# Designing a Minibinder for a Fungal RNase III Domain-Containing Protein

The target, an RNase III domain-containing protein from Drepanopeziza brunnea f. sp. 'multigermtubi': MPSRKTKKSRSPAARLESQQELESLLGYAFKDPRLLQEALQSAGNGVTKIGDHGILDGNKRLAMLGDGILSTVILCNWYHKRHETRCTGSRDMAQLACNRHLVQCGRNCGLEKYINKHRAFVNGEVPPVTMSATVEALIGAVFLDSGKRHDAAELAMKGLGVI

The starting design, a 74-residue minibinder: MTSRELRARQLAEIEAAIRILREIRAKGELDSELRATLRILEEMRDDDEPYDEDDFRKFISMLRDLLEEYRRRQ

Backbone model:
Amino acid sequence: MPSRKTKKSRSPAARLESQQELESLLGYAFKDPRLLQEALQSAGNGVTKIGDHGILDGNKRLAMLGDGILSTVILCNWYHKRHETRCTGSRDMAQLACNRHLVQCGRNCGLEKYINKHRAFVNGEVPPVTMSATVEALIGAVFLDSGKRHDAAELAMKGLGVI
Amino acid sequence: MTSRELRARQLAEIEAAIRILREIRAKGELDSELRATLRILEEMRDDDEPYDEDDFRKFISMLRDLLEEYRRRQ
Repeated sequence: MPSRKTKKSRSPAARLESQQELESLLGYAFKDPRLLQEALQSAGNGVTKIGDHGILDGNKRLAMLGDGILSTVILCNWYHKRHETRCTGSRDMAQLACNRHLVQCGRNCGLEKYINKHRAFVNGEVPPVTMSATVEALIGAVFLDSGKRHDAAELAMKGLGVI
Repeated sequence: MTSRELRARQLAEIEAAIRILREIRAKGELDSELRATLRILEEMRDDDEPYDEDDFRKFISMLRDLLEEYRRRQ
């Protein structure tokens, strides 16, 4: 059975425009554009591969990686503030890594228009869980594509307004 | 025009563009925009259905602009 895709997902012009806009936002130029495209796939949208690159559960794996990288960057920045208390490190994490903050960042950047949504919700607002996962997945994609560079991930976090 | 005929015309343009971009890649001169364009073209070549013609024309226009910019840098 053929996969069901929205008209937007089959627009080469829209894909190239999105690539250009997102690279400008993130301050990062992708070596492998498939990583960027994977980060934009909401779970359950029916997409199982991008070119020859298989994906299993939308952007959830990239989001899991991105959550770890985001946490590391936040804590590294806290550590360098002249050894503030462990409580302030935990507070920074609670404020900057929380899903509510990440959702707000994604909405402020207008990420909704780039996300390949679940077909059942194509006309609806992007759910908060999808938005926060996309923010995290973009960070994870930059980290992987850059060759595991935390400074590239940090710049992308600044572009998204996370930090 | 039949869907098969439209696909054949689009495919000819896609394959010509791929050849040009692969030559630029062989020189080590693809930037990220040209790399993304090449990847998109390769996926389009492998898709059996024709693309919406207005979207296709817009994409080809964007590619042309990128190639003109590349040639200006030569």

The site centres on a nonpolar patch formed by target Pro12, Ala13 and Leu16. Around it lie polar target residues, including Arg10, Ser11, Arg15, Glu17, Gln19, Gln20 and Glu23, and the stretch from Ala29 to Arg34. The binder meets this surface with helices 2 and 3 and their connecting loop.

All structures and effects on binding here are computed predictions, not measurements. Each variant is built from, and compared with, the best design so far, called the template. Replacements are always in the binder.

## 1. Glu43Asn and Glu49Lys

Glu43, in helix 2, forms a salt bridge with target Arg15 and rests against target Gly51, while Glu49, in the loop, makes a backbone hydrogen bond to target Arg10. The model predicts that Glu43Asn with Glu49Lys greatly weakens the interface. No reliable binding arrangement emerges. Removing two negative charges near arginines is a plausible cause, though the replacements cannot be separated.

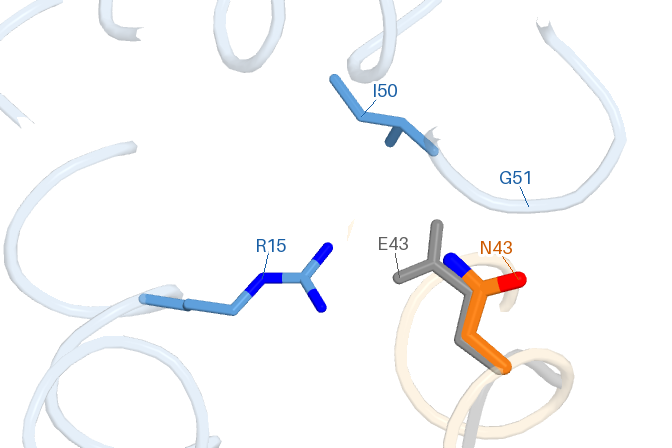
Glu43Asn overlaid on the template's pose near target Arg15, Ile50 and Gly51, with the old side chain gray, the new one orange and target residues blue. Here and below, any dashes link polar atoms that lie close in one sampled model; only those that persist from model to model count as bonds in the text.

## 2. Ser32Lys and Phe59Ile

Ser32, in helix 2, hydrogen-bonds to target Glu23 and touches target Ala29; Phe59, in helix 3, covers the nonpolar patch. Carrying Ser32Lys and Phe59Ile, the binder is predicted to bind far worse than the template. Its placement becomes uncertain. A lost hydrogen bond, reduced nonpolar coverage or both could be responsible.

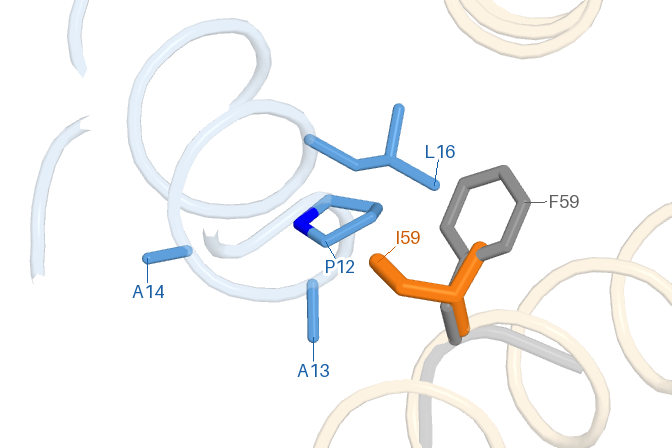
Phe59Ile overlaid on the template's pose near target Pro12, Ala13 and Leu16.

## 3. Asp55Tyr

Asp55, in helix 3, lies against target Ser11. In the calculation, Asp55Tyr is a large loss for binding. The complex is too uncertain to assign contacts, but this spot probably suits a small polar group better than a bulky ring.

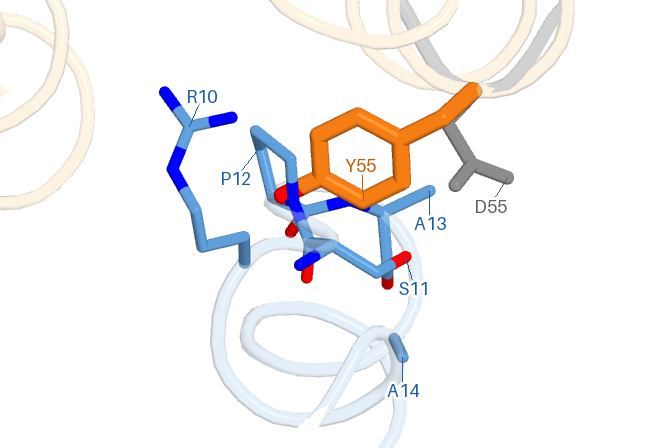
Asp55Tyr overlaid on the template's pose near target Ser11, Pro12 and Ala13.

## 4. Ser32Met and Arg35Asn

In helix 2, Ser32 contacts target Glu23 and Ala29, and Arg35 leans on target Lys31. The model indicates that Ser32Met with Arg35Asn sharply weakens the interface. Met32 touches target Ala29 and Lys31 but lacks the hydrogen bond, and Asn35 only grazes that lysine. Binder Arg39 and Ile40 also lose target Arg34 and Pro12, respectively, suggesting that the helix sits less snugly.

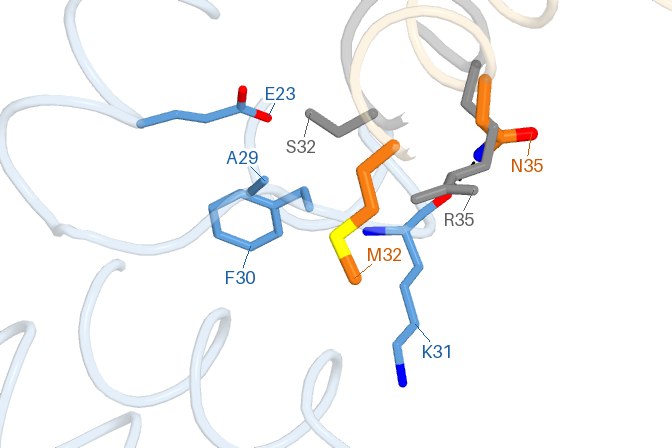
Ser32Met and Arg35Asn with target Glu23, Ala29 and Lys31.

## 5. Glu49Asn and Tyr51His

In the loop, Glu49 has its backbone bond to target Arg10, and Tyr51 lies against target Arg10 and Pro12. With Glu49Asn and Tyr51His, the binder is expected to bind much worse than the template. No dependable structure results, so lost negative charge and altered loop shape remain only possible explanations.

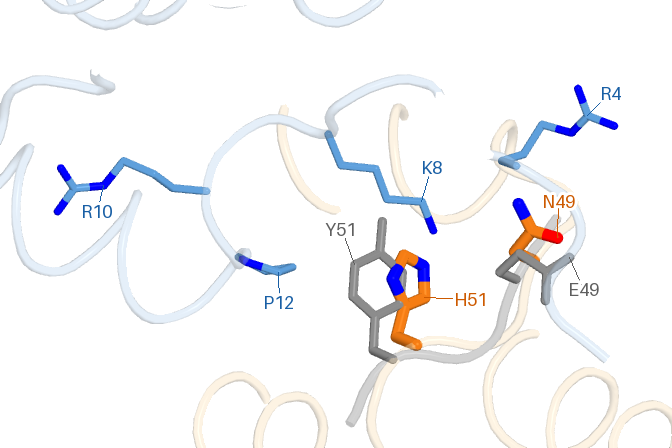
Tyr51His and Glu49Asn with target Arg4, Lys8, Arg10 and Pro12.

## 6. Ile40Val

Ile40, in helix 2, nestles among target Pro12, Arg15 and Leu16. Ile40Val amounts to a large predicted loss for binding, and the binder can no longer be placed with confidence. Valine is just one carbon smaller, which suggests that close filling of this space matters.

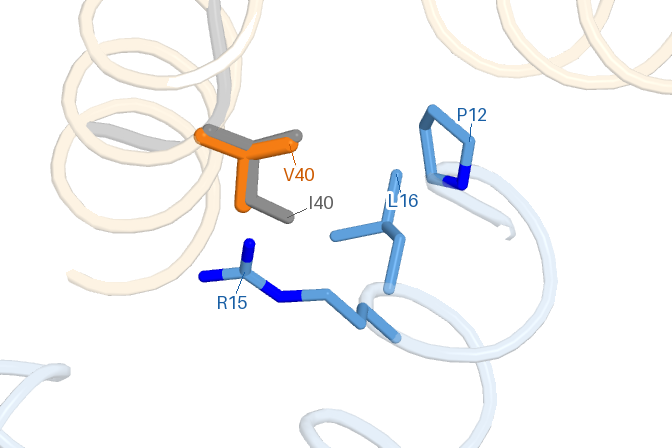
Ile40Val overlaid on the template's pose near target Pro12, Arg15 and Leu16.

## 7. Leu11Met and Thr37Ser

Leu11, in helix 1, has no consistent target contact, and Thr37, in helix 2, just brushes target Leu16. The model predicts that Leu11Met with Thr37Ser strengthens the interface, and both enter the template. Met11 likewise lacks a partner and Ser37 remains marginal, so the contacts do not explain the gain.

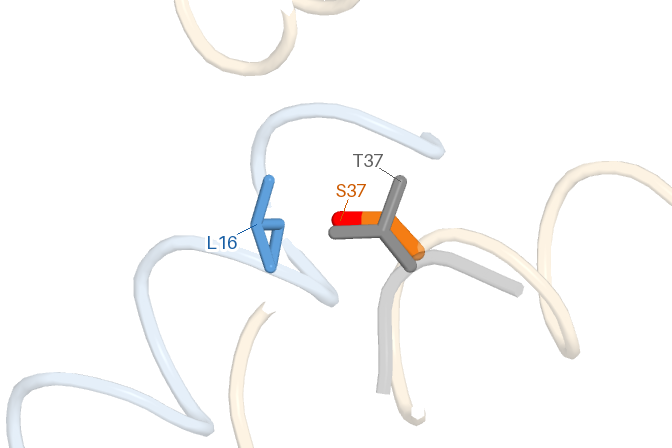
Thr37Ser with target Leu16.

## 8. Ser32Leu and Phe59Thr

Ser32 bonds to target Glu23, and Phe59 spans target Pro12, Ala13 and Leu16. Carrying Ser32Leu and Phe59Thr, the binder is computed to bind far worse than the template. It finds no convincing orientation. Either change could hurt: leucine's side chain cannot hydrogen-bond, and threonine offers much less nonpolar surface than phenylalanine.

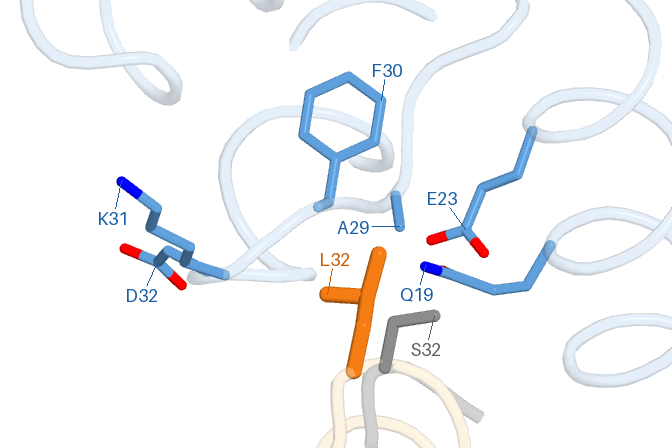
Ser32Leu overlaid on the template's pose near target Glu23, Ala29 and Phe30.

## 9. Ala36Phe and Arg39Asp

In helix 2, Ala36 touches target Gln19 and Pro33, while Arg39 meets target Pro33 and the similarly charged target Arg34. Ala36Phe with Arg39Asp is roughly neutral for predicted binding, and the template stays. Phe36 additionally reaches target Arg15, Leu16 and Gln37, but Asp39 scarcely meets target Pro33. Binder Arg35 loses a hydrogen bond, and binder Ile40 loses target Leu16. Gains and losses may cancel.

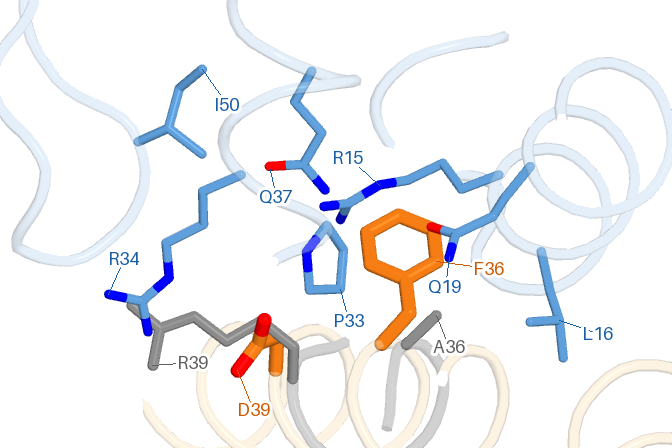
Ala36Phe and Arg39Asp with target Arg15, Leu16, Gln19, Pro33 and Arg34.

## 10. Glu33Leu and Glu49Asp

Glu33, in helix 2, hydrogen-bonds to target Gln20, and Glu49 makes its backbone bond to target Arg10. According to the model, Glu33Leu with Glu49Asp strengthens the interface; both are carried forward. Leu33 lies against target Gln19 and Gln20, and binder Leu66 gains target Leu16. Asp49 has no regular partner, and binder Ala36, Ile40 and Asp47 lose contact with target Gln19, Leu16 and Arg10, respectively. The new packing may outweigh these losses, since even glutamine offers a nonpolar stem, but neither replacement is tested alone.

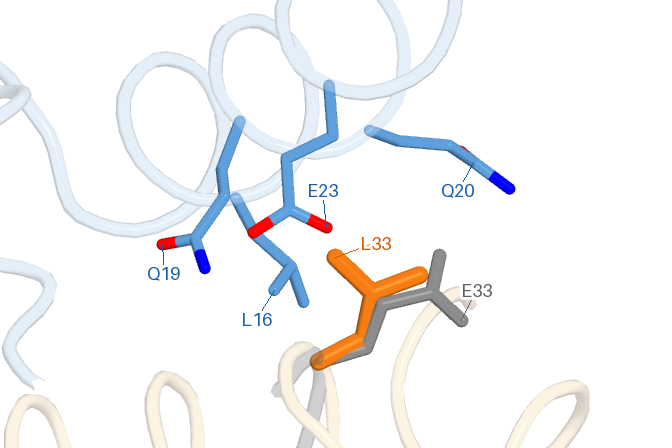
Glu33Leu with target Leu16, Gln19, Gln20 and Glu23.

## 11. Asp47Asn and Tyr51Ser

In the loop, Asp47 now forms a salt bridge with target Lys8, and Tyr51 touches target Pro12. With Asp47Asn and Tyr51Ser, the binder is predicted to bind much like the template, which is retained. Neither new residue holds a contact, while binder Ser32 gains a backbone hydrogen bond to target Gln19. These loop contacts appear dispensable here.

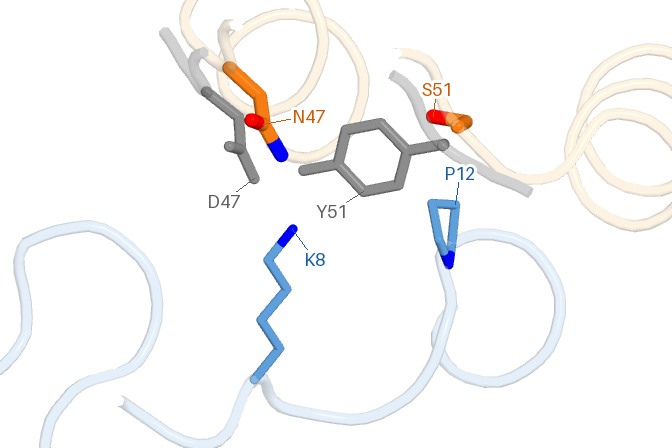
Tyr51Ser and Asp47Asn with target Lys8 and Pro12.

## 12. Phe59Ile

Phe59 covers target Pro12, Ala13 and Leu16. On its own, Phe59Ile is a computed loss for binding. Ile59 touches the same residues, and binder Ile40 regains target Leu16, but binder Leu66 loses it and binder Asp55 loses a hydrogen bond to target Ser11. The broad ring probably seats helix 3 better than a branched side chain does.

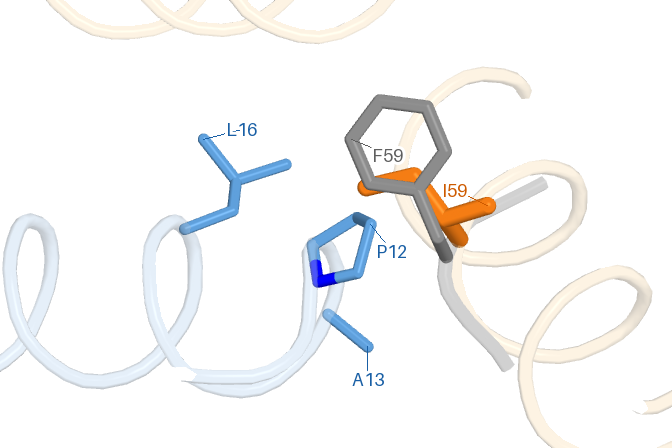
Phe59Ile with target Pro12, Ala13 and Leu16.

## 13. Arg35Asp and Arg39Glu

Arg35 hydrogen-bonds to the backbone of target Phe30, and Arg39 rests on target Pro33 near target Arg34. The model predicts that Arg35Asp with Arg39Glu weakens the interface. Asp35 loses the bond and merely skims target Lys31. Glu39 keeps the proline contact but approaches target Asp32, so reversing its charge may exchange one repulsion for another.

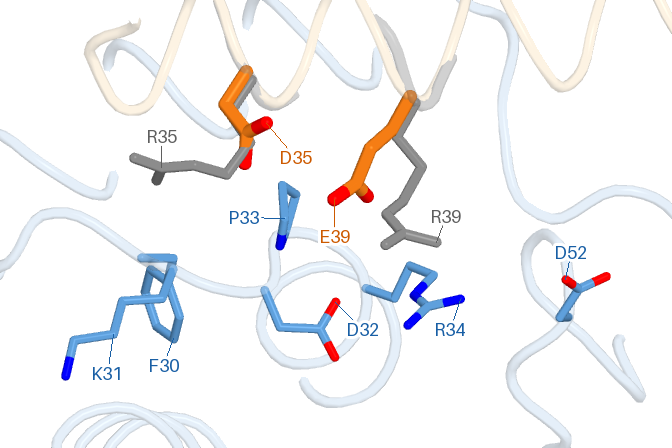
Arg39Glu and Arg35Asp with target Phe30, Lys31, Asp32, Pro33 and Arg34.

## 14. Leu33Met and Met44Tyr

In helix 2, Leu33 contacts target Gln19 and Gln20, and Met44 touches target Pro12. Carrying Leu33Met and Met44Tyr, the binder is expected to bind worse than the template. Those contacts persist, Met33 adds target Leu16, and Tyr44 reaches target Lys8 and hydrogen-bonds to the backbone of target Arg10. This wider reach leaves the decline unexplained.

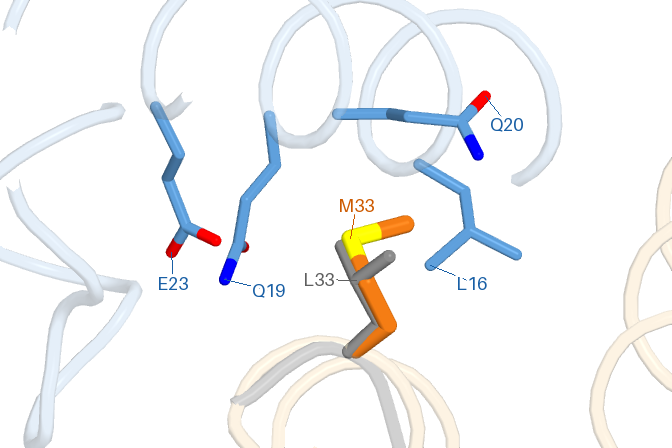
Leu33Met with target Leu16, Gln19 and Gln20.

## 15. Ile40Lys and Asp49Val

Ile40 sits against target Pro12 and Arg15, while Asp49 has no lasting contact. Ile40Lys with Asp49Val is a heavy loss for predicted binding, leaving no trustworthy complex. Lysine would bring positive charge into a nonpolar contact beside an arginine, a likely penalty, though losing the loop's acid may contribute.

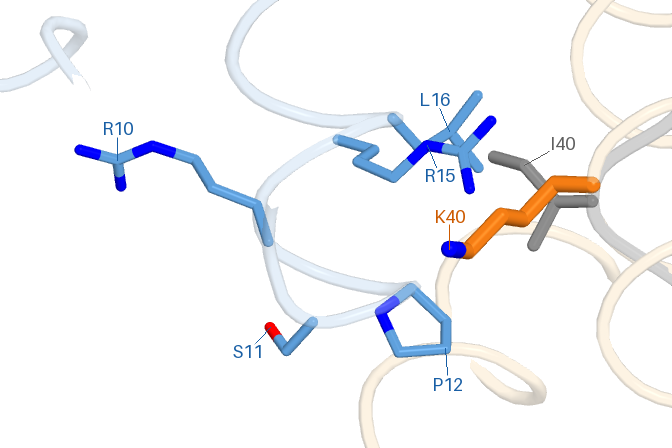
Ile40Lys overlaid on the template's pose near target Pro12, Arg15 and Leu16.

## 16. Asp49Tyr and Asp55Ile

Asp49 lacks a regular partner, whereas Asp55 hydrogen-bonds to target Ser11 and the backbone of target Ala13. In the model, Asp49Tyr with Asp55Ile severely weakens the interface, and the binder's position is unresolved. Isoleucine cannot reproduce those bonds, an explanation consistent with Asp55Tyr, although position 49 may share responsibility.

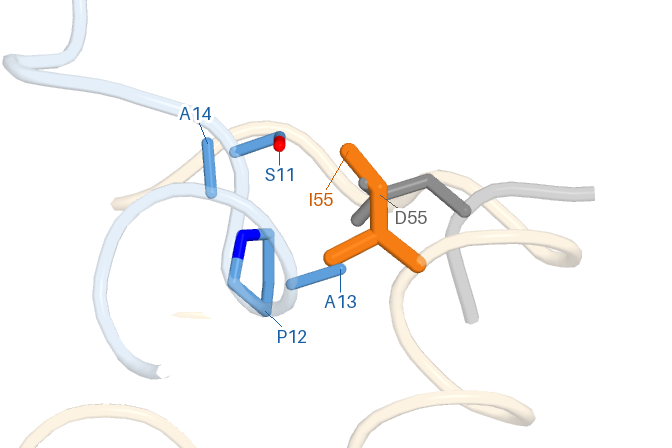
Asp55Ile overlaid on the template's pose near target Ser11, Pro12 and Ala13.

## 17. Arg39Leu

Arg39 touches target Pro33, with its positive charge close to target Arg34. Carrying Arg39Leu, the binder is predicted to bind better than the template and takes its place. Leu39 fits against both residues. Binder Ser32 gains target Phe30 and binder Arg35 gains target Lys31 and Pro33, although binder Ala36 and Glu43 give up some packing. A neutral, nonpolar side chain probably suits a proline flanked by opposite charges, since neither repels it.

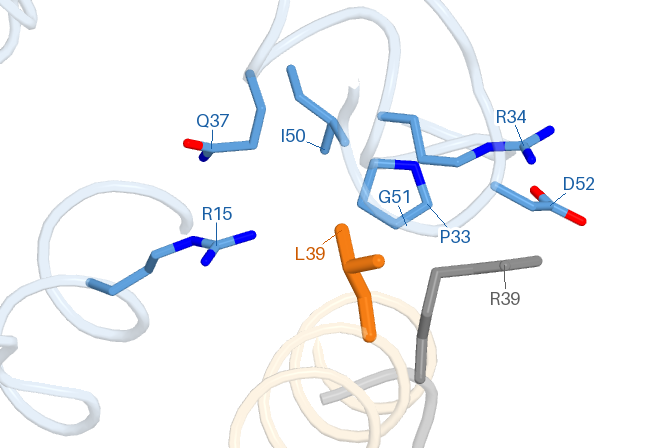
Arg39Leu with target Arg15, Pro33, Arg34 and Gln37.

## 18. Asp48Glu

Asp48, in the loop, makes no persistent target contact. Asp48Glu is essentially neutral for computed binding and is not adopted. Glu48 also has no partner, so lengthening the side chain while keeping its charge probably changes little.

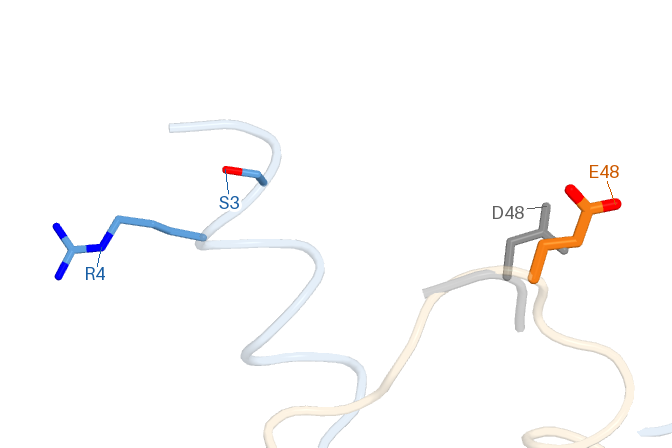
Asp48Glu with target Ser3 and Arg4.

## 19. Ala36Arg and Glu43Val

Ala36 touches target Gln19, while Glu43 pairs with target Arg15 and hydrogen-bonds to the backbone of target Gly51. The model predicts that Ala36Arg with Glu43Val greatly weakens the interface. Arg36 contacts target Leu16, Gln19 and Pro33 but comes close to target Arg15, which Val43 hardly reaches. Binder Leu39 loses its packing too. Attraction to that arginine has probably become repulsion.

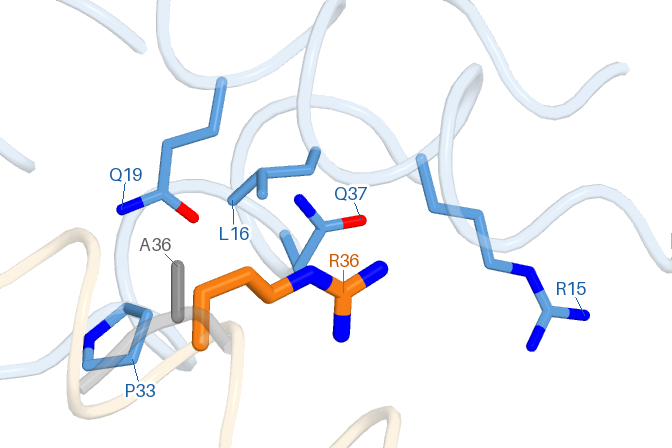
Ala36Arg with target Arg15, Leu16, Gln19 and Pro33.

## The final design

Variant 17 is the best overall, with a confidently modelled interface and far better predicted binding than the start. It carries Leu11Met, Glu33Leu, Thr37Ser, Arg39Leu and Glu49Asp.

Its sequence: MTSRELRARQMAEIEAAIRILREIRAKGELDSLLRASLLILEEMRDDDDPYDEDDFRKFISMLRDLLEEYRRRQ

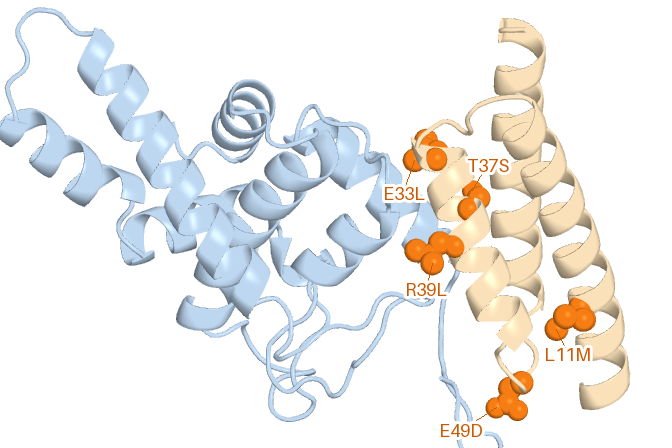
The final complex, with the target pale blue, the binder pale orange and side chains that differ from the start as orange spheres.

## What this target wants from a binder

The predictions favor a closely fitted nonpolar centre over target Pro12, Ala13 and Leu16. Binder Ile40 and Phe59, each supported by a single replacement, carry this contact alongside Met44, Met62 and Leu66. Leucine is favored at binder position 39, against target Pro33 and Arg34, and less certainly at 33, against target Gln19 and Gln20.

Around this centre, the predictions favor keeping polar anchors, most clearly binder Asp55 at target Ser11 and Ala13. Paired replacements also point to binder Glu43 for target Arg15, binder Ser32 for target Glu23, and binder Arg35 for the target backbone at Phe30 and Lys31. The loop contacts of binder positions 47 and 51 seem expendable. An acid at 49 is prudent, since every variant without one is predicted to be far worse, though each has a second change.

The predictions argue against shrinking binder positions 40 or 59, putting bulky residues at 32 or 55, and placing like charges beside target Arg15, Asp32 or Arg34.